Student: How can a minibinder satisfy a site where strand backbones need hydrogen-bond partners, greasy side chains need cover, and charges lie close by? The target is a histidine phosphatase family protein from Paenibacillus.

Target sequence: MKPTTIYLVRHGQTEWNLEHRMQGHQDSPLTELGVQQAIWLGEALRHELLDAIYASSSGRAYRTAELIRMERDLPIQACEDLKEIHLGAWEGQTQAAVQERDPEQFELFWKNPGQFQVEGGENLP

Starting binder: RRDRDDFRILLVVAVRRDRESLFDADVDVELDADDDGRPEVRLRAGKRVAPIRANDPVRVRFLDFDR

Modelled complex:
């Protein structure tokens, strides 16, 4: 069997990235730079023969995959299981606001993300 | 003709970026041969498994938008 190469890509920049807002399962549009980033990567991979495309079902990731795919005749397989963890009550809030309201859990989110808990997203490490 | 050197997958994820460290705790790519031999990608934060077809060995190339 031929070995597998996975090109692992994070979605392009979004408006909430610029605003420093937590996204989780919510979504925001790619910025103009985010679109350009995805187009650039698509062109850099232009001569790569891709056998499959998988993307998180989050809109920001799926749209990034669409831009990278360009004119390839490959479906994008959307995967719910590749979504960022659900951030519940933090979604849409700035990092500064979350840090002020819950500094202990905010520290866990960045330094030990398997241990943090947030209302509405709890039960998930 | 189709017999290239590798099987190539584009995998686009929606995970947080850790700007203070390059530790990527949200994405942990592991191969598991479960009951039917299918390789699986594990996402650390959710303990979720995405069924992605892969052949041993698997190489992961993290592509950054910085040029």
């Amino acid at each position: 069997m031929k070995p597998t190469t996975i090109y692992l890509v994070r979605h392009g920049q979004t408006e909430w990235n610029l605003e420093h807002r937590m996204q989780g399962h919510q979504d925001s549009p790619l910025t103009e730079l985010g679109v350009q980033q995805a187009i650039w990567l698509g062109e850099a991979l232009r001569h790569e023969l891709l056998d499959a495309i998988y993307a998180s079902s989050s809109g920001r990731a799926y749209r990034t995959a669409e831009l990278i795919r360009m004119e390839r005749d490959l479906p994008i397989q959307a995967c719910e299981d590749l979504k960022e963890i659900h951030l519940g009550a933090w979604e849409g809030q700035t990092q500064a606001a979350v840090q002020e309201r819950d500094p202990e859990q905010f520290e866990l989110f960045w330094k030990n993300p398997g241990q943090f808990q947030v209302e509405g997203g709890e039960n998930l490490p | 003709r189709r017999d290239r050197d590798d099987f190539r997958i584009l995998l686009v994820v929606a995970v947080r970026r850790d700007r203070e460290s390059l530790f990527d705790a949200d994405v942990d790519v592991e191969l598991d041969a479960d009951d039917d031999g299918r390789p699986e990608v594990r996402l650390r934060a959710g303990k979720r498994v995405a069924p992605i077809r892969a052949n041993d060995p698997v190489r992961v190339r993290f592509l950054d938008f910085d040029r």

Tutor: Each mutation alters the binder, and each variant is compared with the parent sequence, the best design so far. All structures and outcomes here are computed, not measured.

Student: True or false: arginine 2 to tyrosine, arginine 8 to isoleucine and isoleucine 9 to arginine would outperform the parent sequence.

Tutor: False, predicted binding is far worse, and no reliable pose emerges. Binder Arg8 had a salt bridge to target Glu48, and binder Ile9 lay against target Thr4 and Tyr54. Removing that bridge and burying a charge could both hurt.

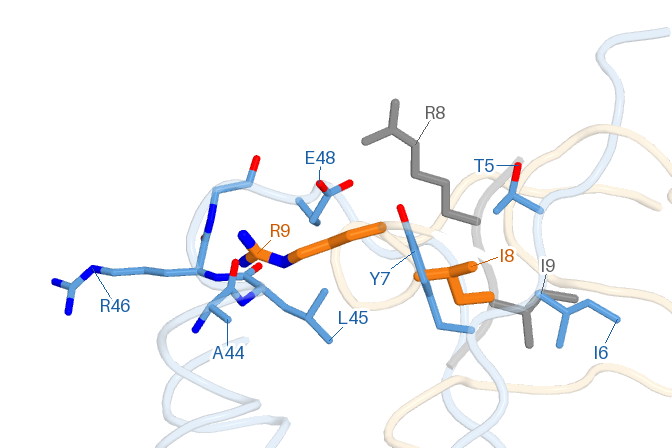
Arginine 8 to isoleucine and isoleucine 9 to arginine are overlaid on the earlier pose, old side chains gray, new ones orange, and target residues, including Tyr7 and Glu48, blue. Dashes in these pictures mark polar contacts in a single prediction; the discussion ignores those that don't recur across predictions.

Student: Would you expect leucine 11 to valine and aspartate 64 to glutamate to loosen the hold?

Tutor: No, the predicted hold tightens, and both carry forward. Valine keeps the backbone hydrogen bonds and the packing on target Ile6, Leu8 and Tyr54, giving up Leu82. Its branched shape suits strands, which may help. Position 64 makes no lasting contact either way, but the credit cannot be divided.

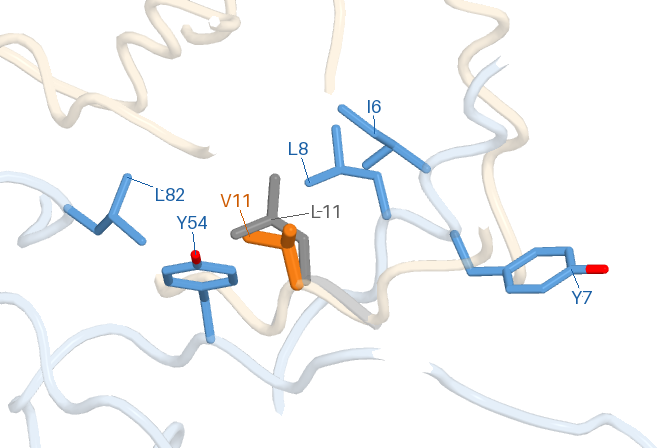
Leucine 11 to valine appears with target Ile6, Leu8, Tyr54 and Leu82.

Student: Does valine 27 to tyrosine with arginine 61 to phenylalanine bind more tightly?

Tutor: No, far less tightly in the prediction. Position 27 trades target Leu8 for Leu82, while Phe61 keeps the backbone pairing and adds target Thr5. Perhaps tyrosine is too bulky for valine's place.

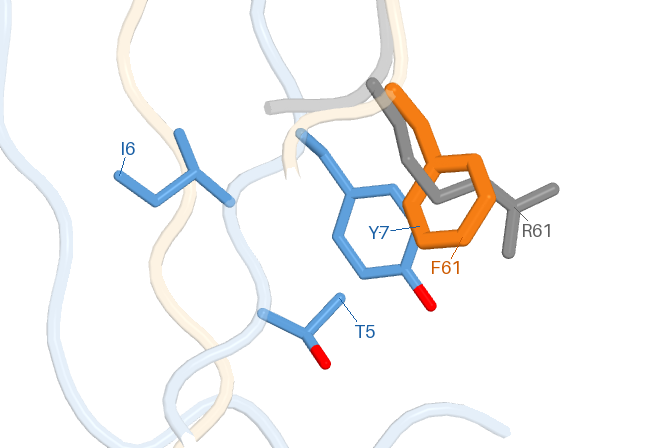
Arginine 61 to phenylalanine appears with target Thr5, Ile6 and Tyr7.

Student: True or false: valine 11 to alanine, arginine 17 to lysine and arginine 59 to leucine would come out ahead.

Tutor: False, they fall far behind in modelled binding. Alanine keeps the backbone bonds but no longer reaches target Ile6, Leu8 or Tyr54, probably leaving a cavity. Leu59 cannot hydrogen-bond to target Thr5 as arginine did, and Lys17 stays against target Arg10.

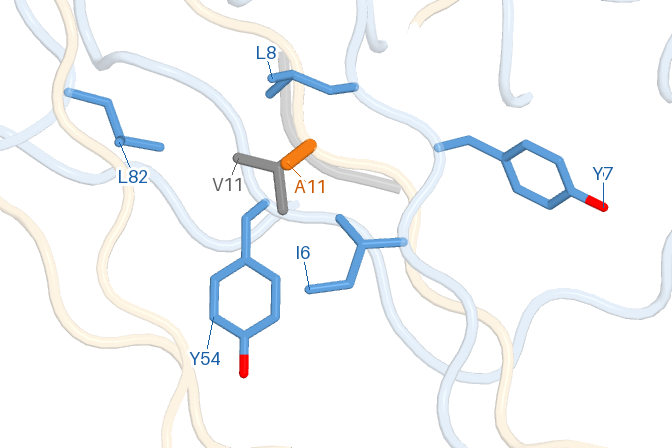
Valine 11 to alanine appears with target Ile6, Leu8 and Tyr54.

Student: Would phenylalanine 23 to leucine, arginine 53 to proline and alanine 54 to valine weaken the grip?

Tutor: No, the computed grip strengthens, and all three join the parent sequence. Position 23 loses its packing on target Leu8 and Val9, position 53 still only grazes target Tyr54, and position 54 stays on target Thr4. These contacts don't explain the gain.

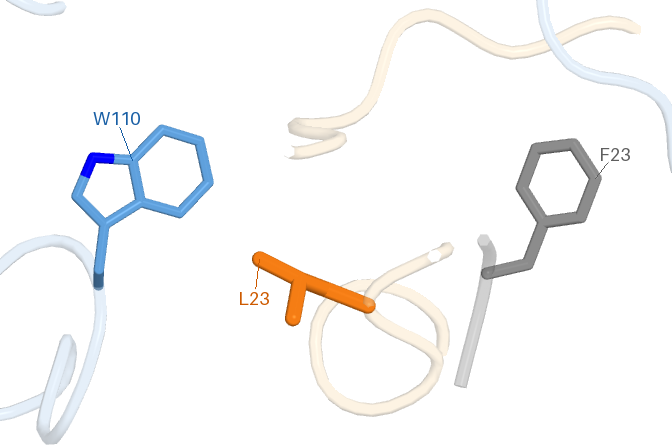
Phenylalanine 23 to leucine appears near target Trp110, with the old binder overlaid on the new pose.

Student: Do valine 15 to phenylalanine, leucine 23 to valine and arginine 44 to glutamine tighten binding?

Tutor: No, predicted binding is much weaker. Phe15 packs on target Leu82 instead of Arg10, the shorter Gln44 scarcely reaches target Pro125, and position 23 stays out of contact. Binder Lys47 also loses its hydrogen bonds to target Asn123.

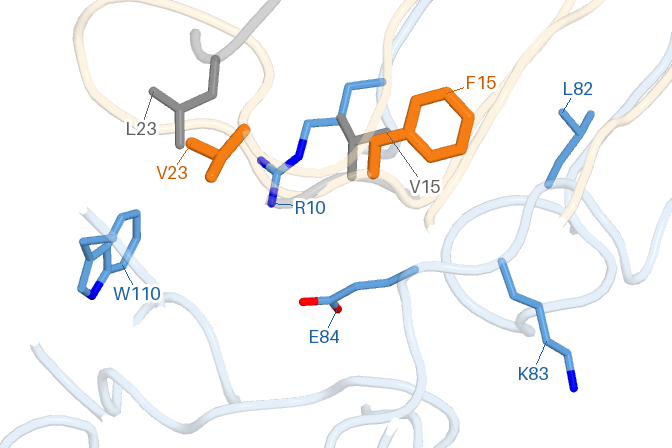
Valine 15 to phenylalanine and leucine 23 to valine appear with target Arg10, Leu82 and Trp110.

Student: True or false: arginine 17 to valine with arginine 19 to threonine would beat the parent sequence.

Tutor: False, it is predicted to do far worse. Valine removes a like-charge pairing with target Arg10, and position 19 has no stable contact either way. But binder Arg16 loses its hydrogen bond to target Phe109's backbone, so the loop may shift.

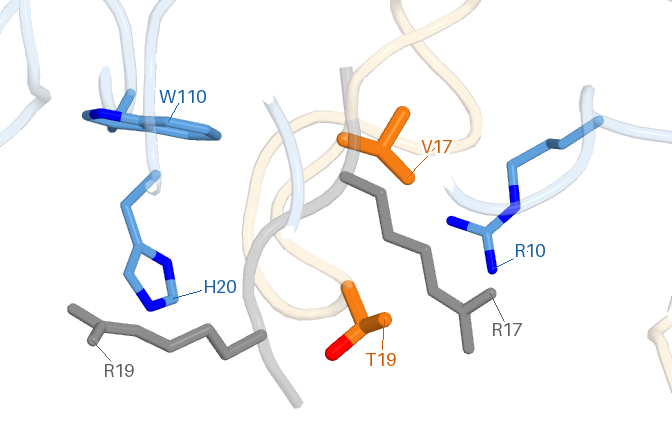
Arginine 17 to valine and arginine 19 to threonine appear with target Arg10, His20 and Trp110.

Student: Would you expect phenylalanine 62 to valine and leucine 63 to tryptophan to loosen the hold?

Tutor: Yes, the modelled hold loosens. Val62 hardly reaches target Leu8, which phenylalanine covered. Trp63 leaves target Tyr7, Val9 and Leu45 for Leu41 and Ala44. Greasy character alone seems insufficient without the matching shape.

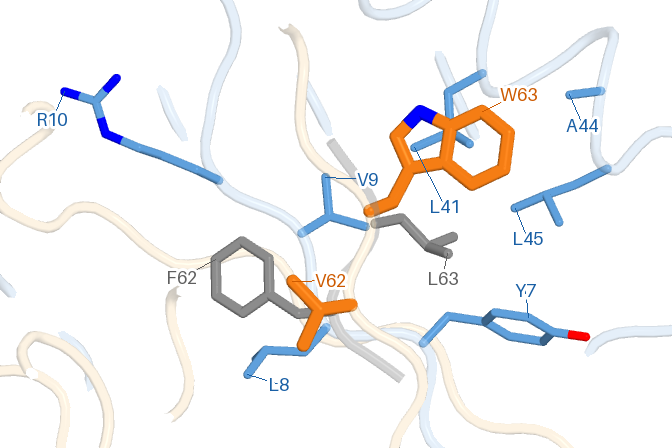
Phenylalanine 62 to valine and leucine 63 to tryptophan appear with target Leu8, Leu41 and Leu45.

Student: Does the variant with phenylalanine 7 to alanine, proline 53 to glutamate and arginine 61 to methionine bind more tightly?

Tutor: No, computed binding drops sharply. Ala7 loses packing on target Asp51, Glu53 has no lasting contact, and Met61 keeps arginine's contacts. Losing the ring's cover is one possible cause.

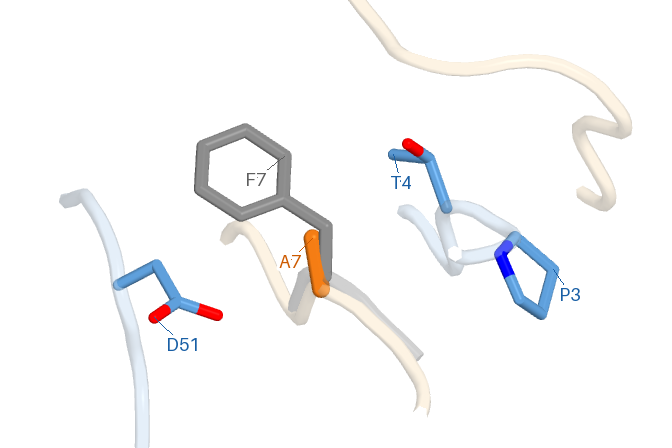
Phenylalanine 7 to alanine appears with target Pro3, Thr4 and Asp51.

Student: True or false: phenylalanine 7 to leucine, alanine 45 to glutamine and phenylalanine 65 to tyrosine would improve binding.

Tutor: False, predicted binding declines. Leu7 and Tyr65 keep the old contacts, and Gln45 and Tyr65 add hydrogen bonds to the backbone of target Lys83 and Arg10, respectively. New bonds may not repay the cost of shedding water, and binder Arg44 leaves target Pro125.

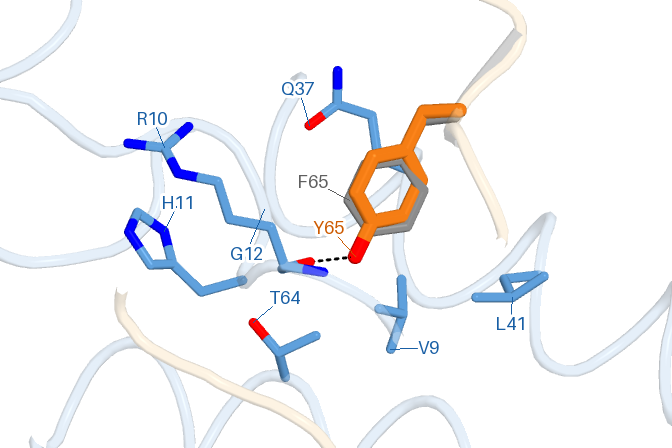
Phenylalanine 65 to tyrosine appears with target Arg10, Gln37 and Leu41.

Student: Would arginine 4 to isoleucine, aspartate 26 to leucine and leucine 43 to proline weaken the grip?

Tutor: Yes, the predicted grip weakens greatly. Leu26 gains target Leu8, but Ile4 loses the packing and hydrogen bond to target Leu49, and Pro43 leaves target Leu82. Proline lacks a backbone NH and may disrupt its strand.

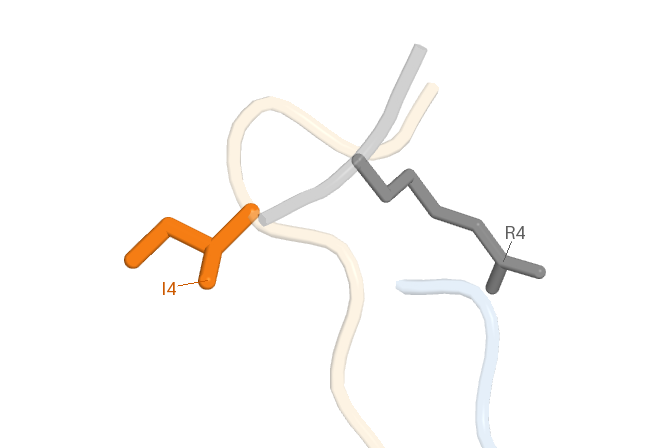
Arginine 4 to isoleucine appears with the old binder overlaid on the new pose and no target residue near enough to draw.

Student: Do arginine 8 to tyrosine, valine 27 to alanine and valine 60 to phenylalanine bind more tightly together?

Tutor: No, far less tightly as modelled. Tyr8 keeps the backbone bonds but cannot form the salt bridge to target Glu48. Positions 27 and 60 both leave target Leu8, with Phe60 moving to Ile6. Charge pairing and greasy cover probably both suffer.

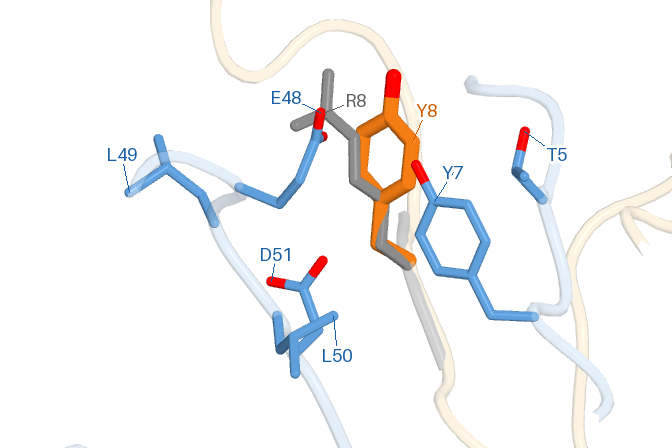
Arginine 8 to tyrosine appears with target Tyr7, Glu48 and Leu50.

Student: True or false: arginine 48 to lysine with phenylalanine 65 to leucine would outperform the parent sequence.

Tutor: False, it is predicted to underperform badly. Lysine stays on target Asp81 but, despite its charge, loses the salt bridge to target Glu122. Leu65 gives up target Arg10 and Gly12, suggesting that a flat ring covers this patch better.

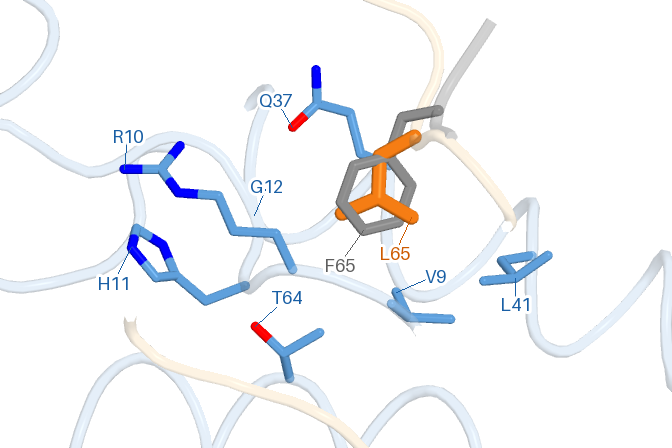
Phenylalanine 65 to leucine appears with target Val9, Arg10, Gly12 and Leu41.

Student: Would you expect asparagine 55 to glutamine and arginine 61 to glutamine to loosen the hold?

Tutor: Yes, the computed hold loosens. Gln55 gains backbone pairing with target Thr4 but loses Lys2 and Pro3, so the shorter amide may fit better. Gln61 keeps arginine's contacts, though its lost charge could matter.

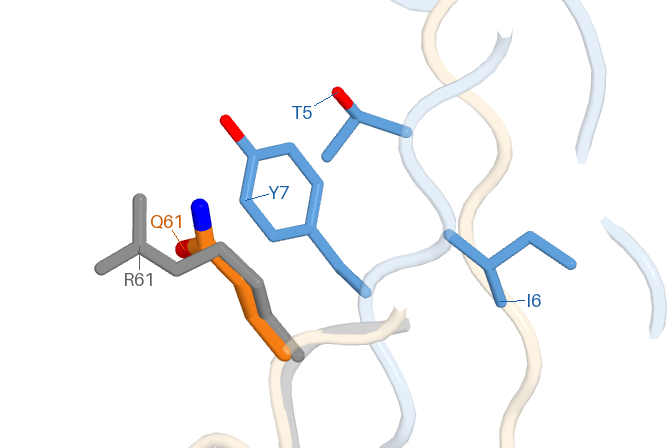
Arginine 61 to glutamine appears with target Thr5, Ile6 and Tyr7.

Student: Does valine 15 to isoleucine with arginine 48 to isoleucine bind more tightly?

Tutor: No, predicted binding is far weaker. Ile15 keeps its hydrogen bond to target Arg10 but loses the packing, as phenylalanine did. Ile48, like lysine, touches target Asp81 without bridging to Glu122. Either loss could contribute.

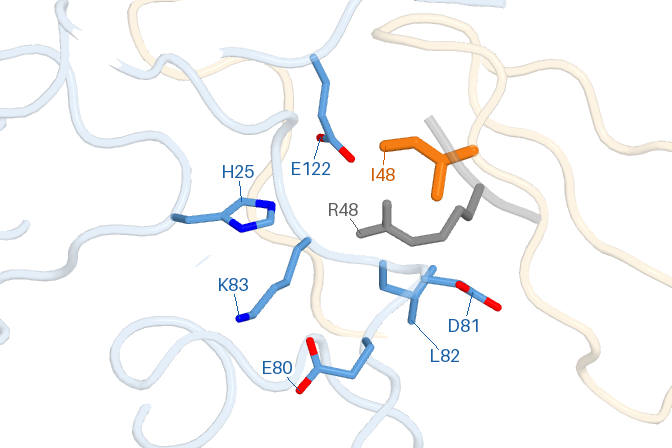
Arginine 48 to isoleucine appears with target Asp81 and Glu122.

Student: True or false: arginine 8 to isoleucine, aspartate 18 to tryptophan and arginine 44 to tryptophan would come out ahead.

Tutor: False, modelled binding is worse. Ile8 forfeits the bridge to target Glu48, Trp18 moves from target Trp110 to Leu8, Val9 and Arg10, and Trp44 leaves target Pro125. A pose survives with Ile8, so that mutation alone probably didn't cause the first variant's collapse.

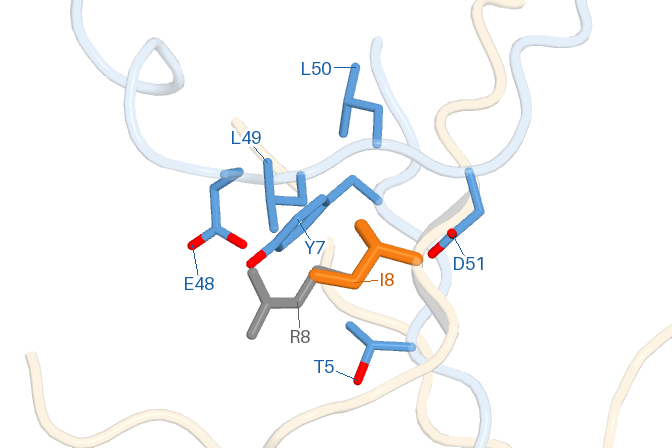
Arginine 8 to isoleucine appears with target Tyr7, Glu48 and Leu50.

Student: Would leucine 10 to tyrosine, alanine 14 to serine and phenylalanine 65 to leucine weaken the grip?

Tutor: Yes, the predicted loss is large. Tyr10 abandons target Leu50, Ile53 and Ile68. It and Ser14 take over the backbone partners of binder Ile9 and Val13, suggesting that the strand slips by one residue. Leu65 again covers less than phenylalanine.

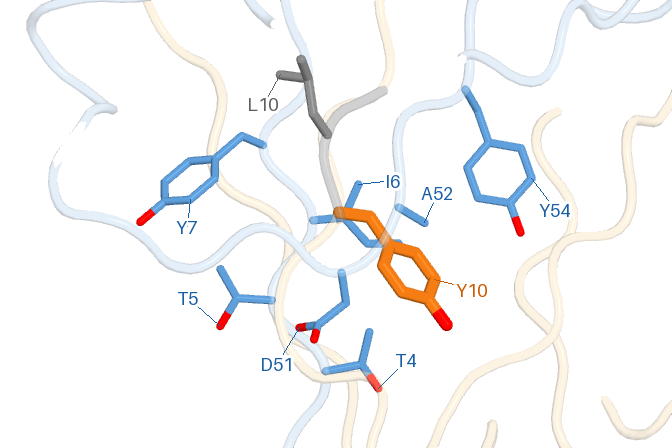
Leucine 10 to tyrosine appears with target Thr5, Tyr7 and Tyr54.

Student: Do valine 12 to methionine, arginine 17 to isoleucine and valine 41 to isoleucine tighten binding?

Tutor: No, computed binding is much weaker. Met12 adds target Val9 and Arg10, and Ile41 stays on target Ile6. Ile17 removes the like-charge pairing, but binder Arg16 loses target Phe109. Crowding or a shifted loop may be responsible.

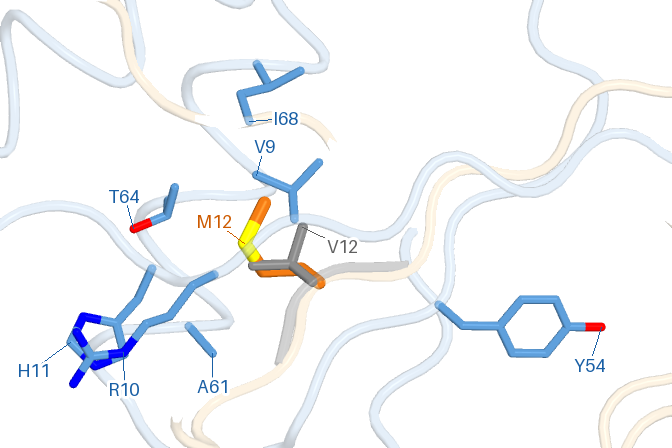
Valine 12 to methionine appears with target Val9, Arg10, Ala61 and Thr64.

Student: Which design is best overall?

Tutor: The one carrying leucine 11 to valine, phenylalanine 23 to leucine, arginine 53 to proline, alanine 54 to valine and aspartate 64 to glutamate. It is predicted to bind far better than the start, with a confidently modelled interface.

Final binder: RRDRDDFRILVVVAVRRDRESLLDADVDVELDADDDGRPEVRLRAGKRVAPIPVNDPVRVRFLEFDR

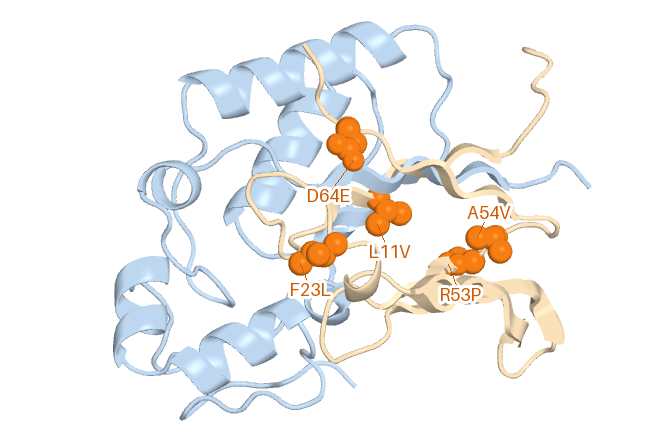
The whole final complex shows the target pale blue, the binder pale orange, and side chains differing from the start as orange spheres.

Student: So what does this target want?

Tutor: The predictions favor backbone pairing: binder residues 7 to 13 run between the target strands containing Tyr7 and Tyr54, while residues 57 to 63 pair with target Thr4, Ile6 and Leu8. They favor fitted greasy side chains at binder Ile9, Leu10, Val11 and Val12, with Val27, Val60 and Phe62 covering target Leu8, Leu63 against target Leu45, and rings at binder 7 and 65. At the edges, they favor binder Arg8 and Arg48 facing target Glu48 and Glu122, and the short amide of binder Asn55.

They disfavor charge or extra bulk in the central strand, alanine at binder 11, proline at 43, and disturbing the loop around binder Val15 to Arg17. Because the mutations come in groups, these preferences remain inferences.